# A nanobody against a Streptomyces PKD domain-containing protein

A tryptophan on a strand of the target presents its broad aromatic ring to the binder, with glutamines, phenylalanines and a leucine completing much of the site. The target is a PKD domain-containing protein from Streptomyces, possibly just one domain of it, and the binder is a nanobody. All structures and changes in binding described here come from computation, not experiment.

Target sequence: TVRAGRPPAGEEPTASFTVFCMQDVCDFDARRSSDPDGDIASYAWDFGDGTGGSGATVSHRYPAAQQNYTVRLTVTDTAGHTGTATRTLQCWNLGTSAFCFPR

Starting nanobody: EVQLVESGGGVVQPGGSLRLSCVASRITRPPFLMAWYRQTPGNQRDWLATIDLSGYTDYADSVKGRFTVSRDNAKNTVYLQMNSLRPEDTALYYCRDVRNNYWGQGTLVTVSS

Structure prediction before any mutation:
């Protein structure tokens, strides 16, 4: 087992997340994010509706509105390098709540 | 349970047009949210357009101005009118009942000279 991997040039972490929505509540999971040099130090979320969150997993309720939201995950490694990922959600107004799905 | 069948795919030259149809059967009322997607080999399905029961629509930037989704609720049919087709529009095209998460089998569109 000879080669400890040196990270390649451009050592930013890779942000990656999944999303699952039950009506207007969406669960986000960033635990597939990775870093060539070590551990991810932080996870920051922009939910696209003017609010944010933190942590490798988060849950968010969207307003009862007809709107698309761009969700952005930013991960930061222990050296301070960042990576980002985005996904668009369509939310359709059902009156008292939204129905949201990732497109 | 809803059954969705796409049709209207075929071979067309660049700059040409096709109209796809998606017929929903085994239903008592038209599905609330319908969408069109497309898929190329080795890739996930890409969202193209969504239409609700009232006729409100939304489109992916890559197809805005070229593709138009419409529906005829009396026939339980959703259409995708595709104009100004390009080779990169070559794909398998699916319709989807979004709220209930049912998919059709797909219809193949090939744009080549």
């Amino acid at each position: 087992t000879v080669r400890a991997g040196r990270p390649p040039a451009g050592e930013e972490p890779t942000a990656s997340f999944t999303v699952f929505c039950m009506q207007d509540v969406c669960d986000f999971d960033a635990r597939r994010s990775s870093d060539p040099d070590g551990d991810i130090a932080s996870y920051a979320w922009d939910f696209g509706d003017g609010t944010g969150g933190s942590g490798a997993t988060v849950s968010h309720r969207y307003p009862a509105a007809q709107q698309n939201y761009t969700v952005r995950l930013t991960v930061t490694d222990t050296a301070g390098h960042t990576g980002t990922a985005t996904r668009t959600l369509q939310c359709w107004n059902l009156g008292t709540s939204a129905f949201c799905f990732p497109r | 349970e809803v059954q969705l069948v796409e049709s209207g795919g075929g071979v067309v030259q660049p700059g040409g047009s096709l109209r796809l149809s998606c017929v929903a059967s085994r239903i008592t009322r038209p599905p609330f949210l319908m969408a069109w997607y497309r898929q190329t080999p080795g890739n996930q399905r890409d969202w193209l357009a969504t239409i609700d029961l009232s006729g409100y629509t939304d489109y992916a930037d890559s197809v805005k101005g070229r593709f138009t989704v419409s529906r005829d609720n009396a026939k339980n049919t959703v259409y995708l009118q595709m104009n100004s087709l390009r080779p990169e529009d070559t794909a398998l095209y699916y319709c989807r009942d979004v709220r209930n998460n049912y998919w059709g089998q797909g219809t193949l569109v090939t744009v080549s000279s």

Numbering runs sequentially along each chain, without an antibody scheme. Mutations are always in the nanobody, and each round modifies the current lead, initially the starting design.

## CDR2 and the target's tryptophan

Q: Asp52 in CDR2 rests against the target's Trp92. What does mutating aspartate 52 to alanine do?

A: Predicted affinity is about the same, and the lead stays. Ala52 still touches Trp92, suggesting that the carboxylate adds little here.

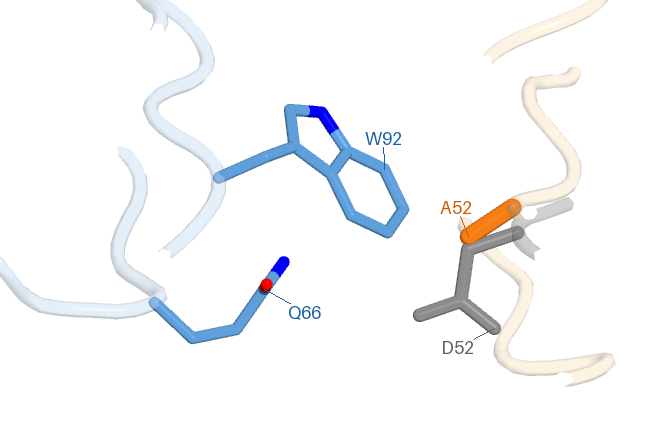
Aspartate 52 to alanine near target Gln66 and Trp92, with the old side chain gray, the new one orange and target residues blue. Each close-up shows one of several predicted models, with close polar atoms joined by dashes; the text follows the consensus of the predictions, so the two can differ.

Q: Leu33 in CDR1 contacts the target's Trp92 and Phe99, and Asp52 meets Trp92. Asp58 in CDR2 hydrogen-bonds to target Asn68 and Gln90 and forms a salt bridge with Arg103. What follows from leucine 33 to isoleucine, aspartate 52 to glutamate and aspartate 58 to tyrosine?

A: The variant ranks lower and is dropped. It has no reliable docked position. Losing Asp58's polar bonds may matter, but the mutations cannot be judged separately.

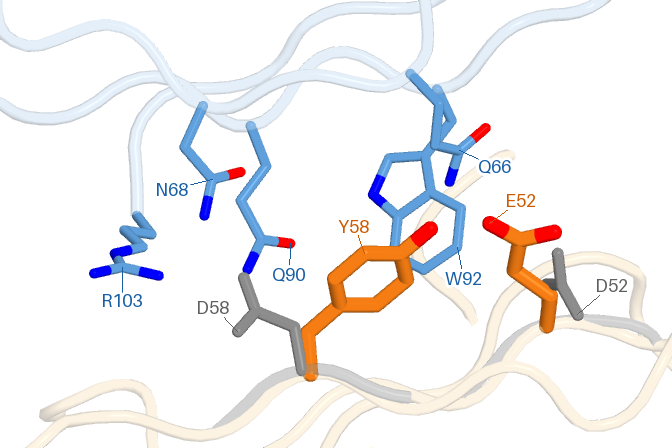
Aspartate 58 to tyrosine and aspartate 52 to glutamate, overlaid on the lead's pose near target Gln66, Asn68, Gln90, Trp92 and Arg103.

Q: Tyr56 in CDR2 lies against the target's Gln66 and Trp92. How does tyrosine 56 to glutamine fare?

A: The modelled interface improves, making this the current lead. Gln56 only grazes those residues, while the binder's Asp58 gains contact with Trp92 and loses its salt bridge to Arg103. Removing the bulky ring may let CDR2 settle differently.

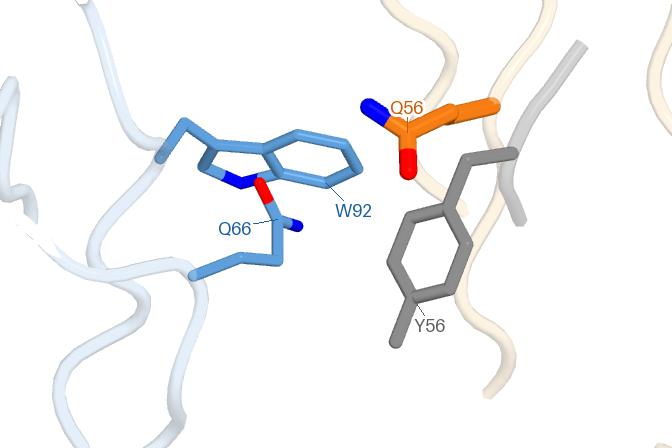
Tyrosine 56 to glutamine near target Gln66 and Trp92.

Q: Asp58 now hydrogen-bonds to the target's Asn68 and leans on Trp92. What about aspartate 58 to isoleucine?

A: Predicted affinity is much lower, so Asp58 stays. The model cannot place the variant with confidence. Isoleucine cannot supply that hydrogen bond, and its branching near the backbone may fit poorly.

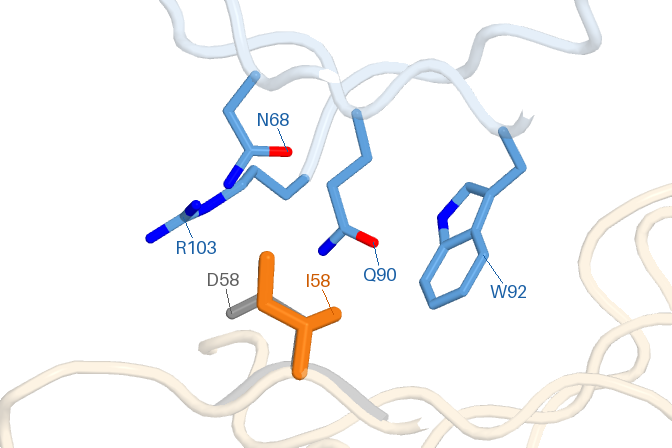
Aspartate 58 to isoleucine, overlaid on the lead's pose near target Asn68, Gln90, Trp92 and Arg103.

## The aromatic patch

Q: Leu33 sits against the target's Trp92, Phe99 and Phe101. Thr57 in CDR2 brushes Trp92, and Arg96 in CDR3 brushes Phe101 and Pro102. What comes of leucine 33 to tyrosine, threonine 57 to tyrosine and arginine 96 to leucine?

A: The design is far less likely to bind, by the model, and is set aside. Its placement is uncertain. Tyrosine could crowd the aromatic patch, though either other mutation could be responsible.

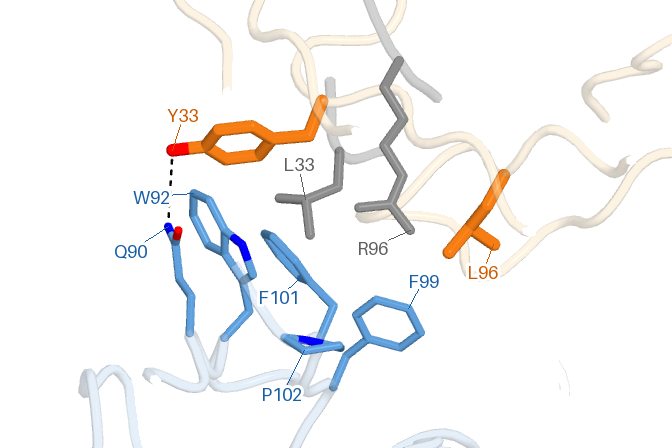
Leucine 33 to tyrosine and arginine 96 to leucine near target Gln90, Trp92, Phe99, Phe101 and Pro102.

Q: Arg96 makes only glancing contact with target Phe101 and Pro102. What does arginine 96 to isoleucine do alone?

A: The variant ranks far lower, with no dependable pose, and is discarded. Such light contacts do not explain the loss. The arginine may support CDR3's shape, which would also fit the previous round.

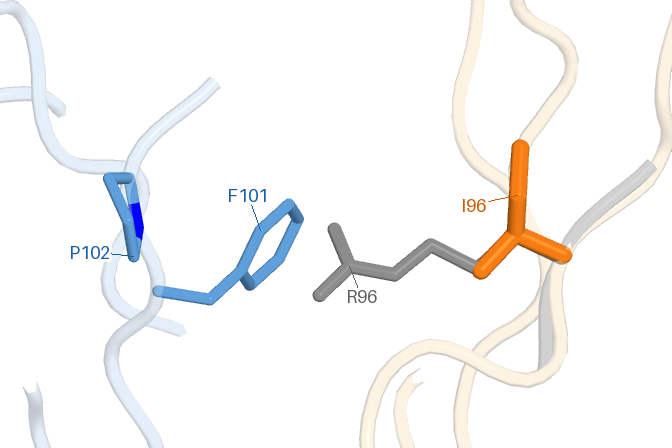
Arginine 96 to isoleucine, overlaid on the lead's pose near target Phe101 and Pro102.

## The glutamines and the loop leucine

Q: Thr57 skims the target's Trp92, Asp58 meets Asn68 and Trp92, and the binder's Arg99 in CDR3 lies on the target's Phe99. How do threonine 57 to asparagine, aspartate 58 to methionine and arginine 99 to leucine perform?

A: Predicted affinity is higher, and all three enter the lead. Met58 spreads across target Gln66, Gln67, Asn68, Gln90 and Trp92. Asn57 lightly touches Gln66 and Trp92, and Leu99 keeps the Phe99 contact, while Leu33 leaves both phenylalanines. Flexible, unbranched methionine may follow a surface that isoleucine could not, although the credit cannot be divided.

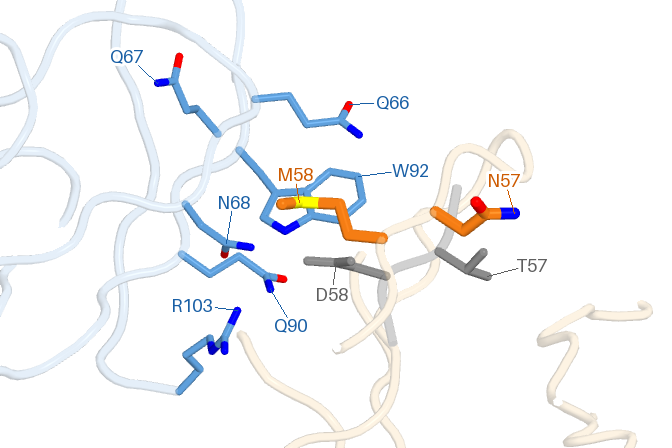
Aspartate 58 to methionine and threonine 57 to asparagine near target Gln66, Gln67, Asn68, Gln90, Trp92 and Arg103.

Q: Phe32 in CDR1 touches Leu94 in a target loop, and Asp52 touches Trp92. What happens with phenylalanine 32 to methionine and aspartate 52 to alanine?

A: This pair ranks higher and is carried forward. Both contacts persist, and the binder's Gln56 gains a hydrogen bond to target Gln66. Since Ala52 alone was neutral earlier, Met32 or the combination may be responsible.

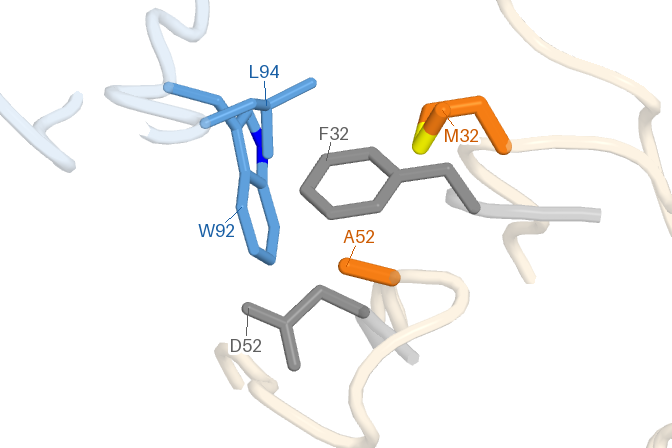
Aspartate 52 to alanine and phenylalanine 32 to methionine near target Trp92 and Leu94.

Q: Gln56 hydrogen-bonds to the target's Gln66, as does Asn57 through a backbone bond. Met58 covers Gln66, Gln67, Gln90 and Trp92. What results from glutamine 56 to tyrosine, asparagine 57 to threonine and methionine 58 to aspartate?

A: The modelled interface deteriorates sharply, and the lead stands. No convincing pose emerges. Restoring these starting residues probably sacrifices both the bonds to Gln66 and methionine's broad coverage.

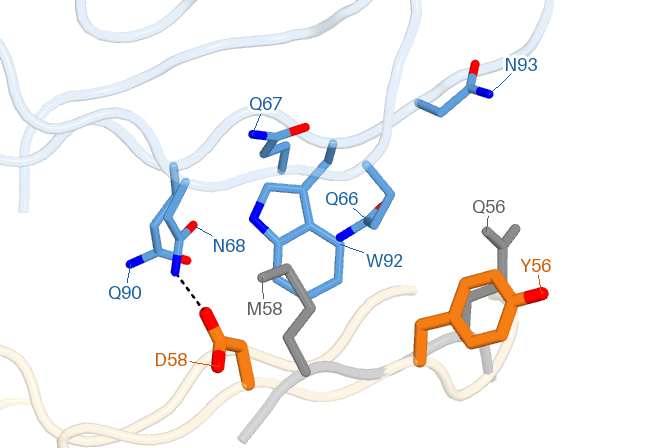
Methionine 58 to aspartate and glutamine 56 to tyrosine near target Gln66, Gln67, Asn68, Gln90, Trp92 and Asn93.

Q: Ala52 meets the target's Trp92, Met58 spans that ring and the glutamines, and Leu99 meets target Phe99. What about alanine 52 to leucine, methionine 58 to tyrosine and leucine 99 to phenylalanine?

A: Binding is much less likely, by the model, and none is kept. The variant finds no trustworthy position. Every replacement is larger, so crowding is plausible.

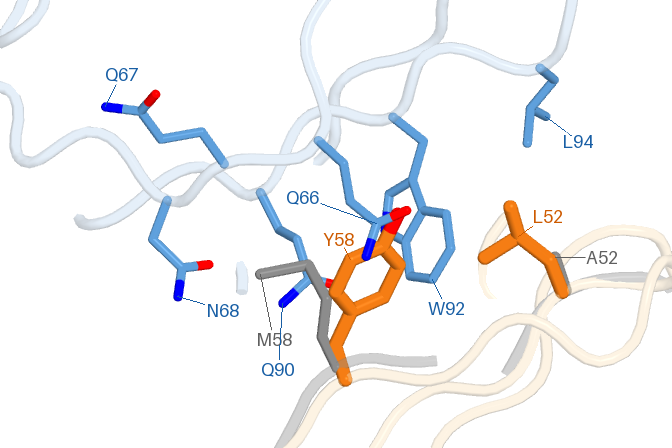
Methionine 58 to tyrosine and alanine 52 to leucine, overlaid on the lead's pose near target Gln66, Gln67, Asn68, Gln90, Trp92 and Leu94.

Q: With Ala52 against target Trp92 and Gln56 bonded to Gln66, what do alanine 52 to aspartate and glutamine 56 to tyrosine bring?

A: Predicted affinity is lower, leaving the lead unchanged. Asp52 still meets Trp92 and Leu99 gains contact with target Leu94, but Tyr56 merely grazes Gln66 and Trp92. The bonds from both 56 and 57 to Gln66 disappear, which likely explains the loss.

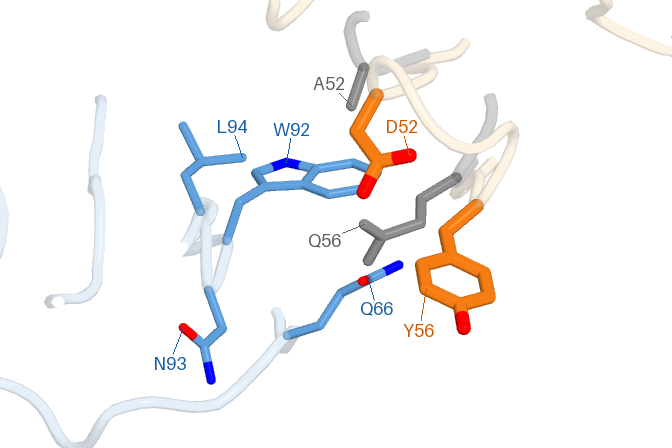
Alanine 52 to aspartate and glutamine 56 to tyrosine near target Gln66, Trp92, Asn93 and Leu94.

## Around the tryptophan and phenylalanines

Q: Leu33 now touches the target's Trp92 and Leu94. Thr50 in CDR2 hydrogen-bonds to Gln90, and both it and Met58 lie against Trp92. How do leucine 33 to phenylalanine, threonine 50 to methionine and methionine 58 to asparagine fare?

A: They rank far lower and are rejected. The docking is too uncertain to give contacts. Position 50 loses its bonding hydroxyl, 33 grows and 58 shortens, and any of these could hurt.

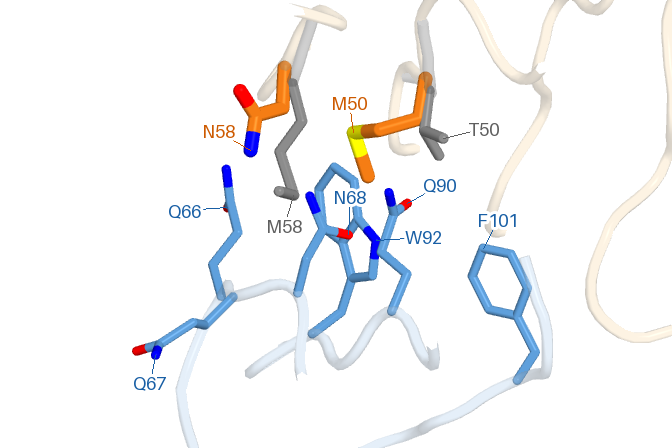
Methionine 58 to asparagine and threonine 50 to methionine, overlaid on the lead's pose near target Gln66, Gln67, Asn68, Gln90, Trp92 and Phe101.

Q: Asn57 has its backbone bond to target Gln66, Arg96 skims Phe101 and Pro102, and Leu99 rests on target Phe99. What follows from asparagine 57 to glutamine, arginine 96 to leucine and leucine 99 to phenylalanine?

A: Predicted affinity falls steeply, so the lead remains. No reliable pose is found. Losing Arg96 may suffice, given the result with isoleucine there.

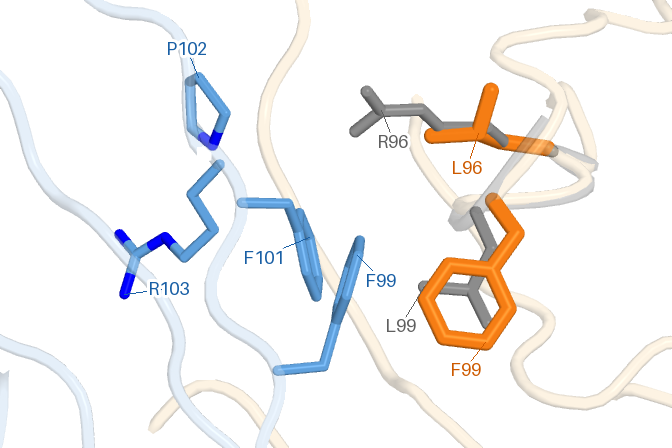
Leucine 99 to phenylalanine and arginine 96 to leucine, overlaid on the lead's pose near target Phe99, Phe101, Pro102 and Arg103.

Q: Ala52 touches target Trp92, Asn57 bonds to Gln66, and Met58 reaches both, plus Gln67 and Gln90. What about alanine 52 to aspartate, asparagine 57 to threonine and methionine 58 to glutamate?

A: The modelled interface deteriorates greatly, and the variant is dropped. Asp52 and Glu58 contact Trp92 and Thr57 brushes it, but their predecessors' glutamine contacts vanish. Glutamate has roughly methionine's reach, yet its charge may be costly to bury.

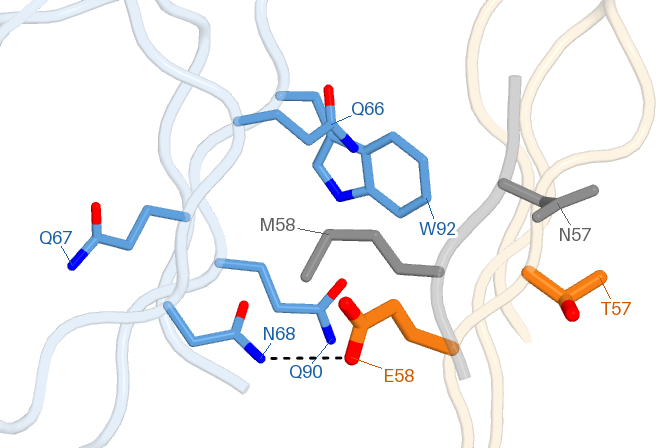
Methionine 58 to glutamate and asparagine 57 to threonine near target Gln66, Gln67, Asn68, Gln90 and Trp92.

Q: Leu33 contacts the target's Trp92 and Leu94, and Leu99 the target's Phe99. What do leucine 33 to lysine and leucine 99 to valine do?

A: By the model, the design is far less likely to bind, and both leucines stay. No pose is credible. Lysine would bring charge into a hydrophobic patch, and valine may fall short of the target's ring.

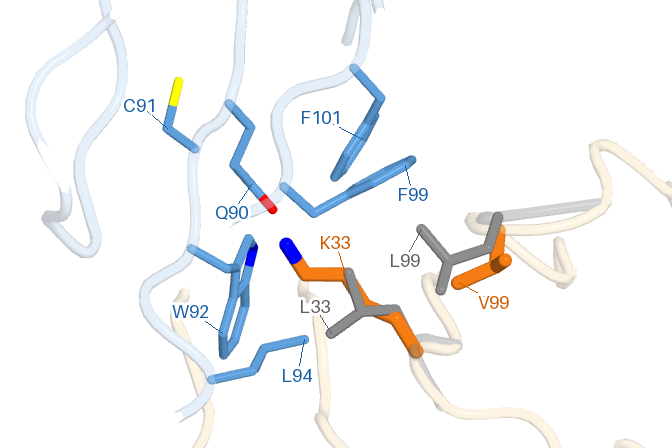
Leucine 33 to lysine and leucine 99 to valine, overlaid on the lead's pose near target Gln90, Cys91, Trp92, Leu94, Phe99 and Phe101.

Q: Met32 touches target Leu94, Thr50 meets Gln90 and Trp92, and Leu99 covers target Phe99. What comes of methionine 32 to valine, threonine 50 to serine and leucine 99 to glycine?

A: The variant ranks lower and is not kept. Ser50 preserves the hydrogen bond and ring contact, but Val32 only skims Leu94 and Phe99, and Gly99 has no lasting contact. Reduced hydrophobic packing is the likely cost.

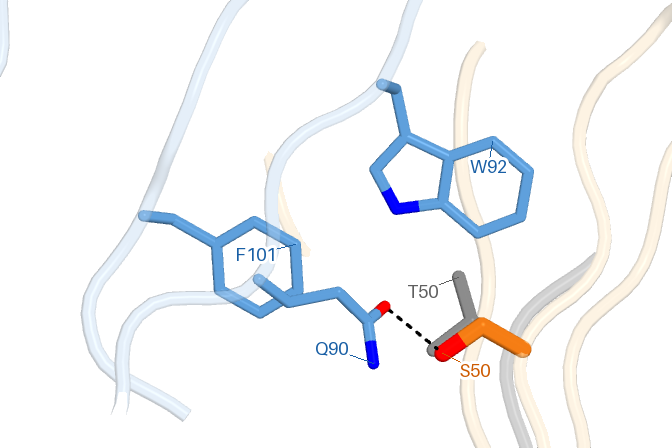
Threonine 50 to serine near target Gln90, Trp92 and Phe101.

## The rim and the hydrophobic patch

Q: Pro31 in CDR1, Ser54 in CDR2 and Asn100 in CDR3 have no persistent target contact. What happens with proline 31 to leucine, serine 54 to asparagine and asparagine 100 to glycine?

A: The modelled interface improves, and this becomes the current lead. The new residues make no lasting contact either, so contacts do not explain the gain. Altered loop shape or flexibility is one possibility.

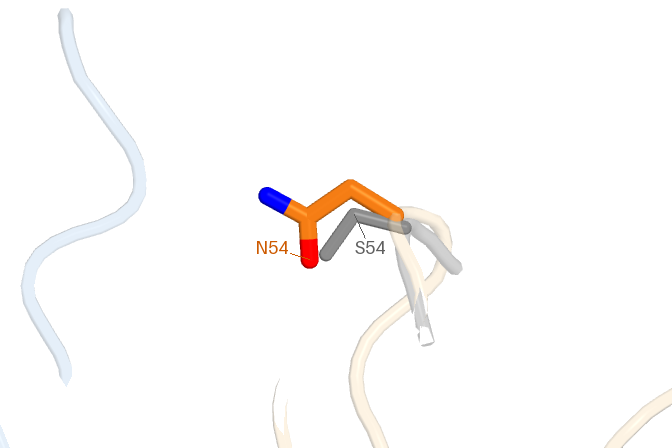
Serine 54 to asparagine, with no target residue close enough to be drawn.

Q: Leu33 lies against the target's Trp92, Leu94 and Phe101, and Leu99 against its Phe99. How do leucine 33 to lysine and leucine 99 to lysine perform?

A: Predicted affinity is much lower, and the lead holds. The variant cannot be placed reliably. Burying charge at 33 is the likelier problem, since earlier leads accommodated a positive arginine at 99, though neither mutation is tested alone.

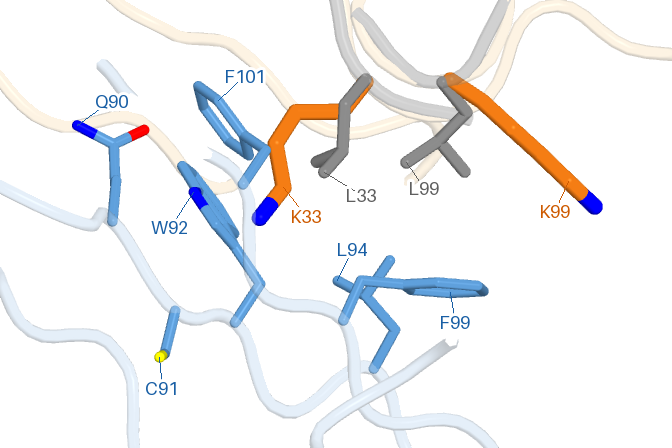
Leucine 33 to lysine and leucine 99 to lysine, overlaid on the lead's pose near target Gln90, Cys91, Trp92, Leu94, Phe99 and Phe101.

## The site as a whole

The best design is the lead that gained Leu31, Asn54 and Gly100, on top of Met32, Ala52, Gln56, Asn57, Met58 and Leu99. It ranks far higher than the start, with moderate confidence in its predicted interface.

Final nanobody: EVQLVESGGGVVQPGGSLRLSCVASRITRPLMLMAWYRQTPGNQRDWLATIALNGQNMYADSVKGRFTVSRDNAKNTVYLQMNSLRPEDTALYYCRDVLGNYWGQGTLVTVSS

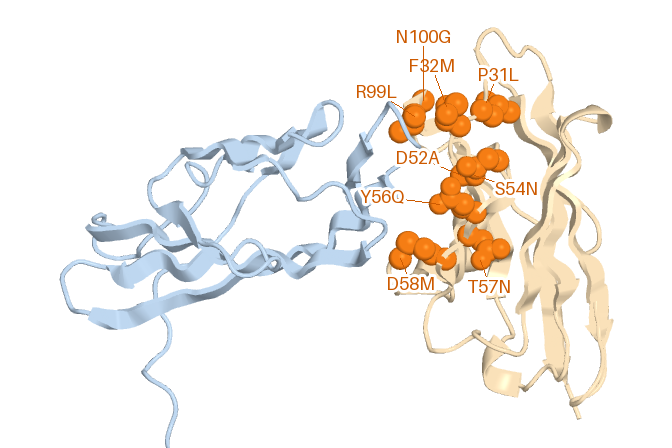
The final complex, with the target pale blue, the binder pale orange and side chains that differ from the start as orange spheres.

The predictions favor surrounding the target's Trp92 with leucine at binder position 33, a small residue at 52, flexible methionine at 58 and threonine at 50, whose hydroxyl bonds to target Gln90. They favor Gln56 and Asn57 for hydrogen bonding to target Gln66. The binder's Val98 and Leu99 cover the target's Phe101 and Phe99, respectively. Framework Trp47 lies against target Gln90 and Arg103, although neither it nor Val98 is ever varied.

Single mutations argue against tyrosine at 56, isoleucine at 58 and isoleucine in place of Arg96, despite that arginine's slight contact. Combined mutations suggest, less firmly, avoiding charge or aromatic bulk at 33, large side chains at 52, acids or tyrosine in place of Met58, and phenylalanine or glycine at 99.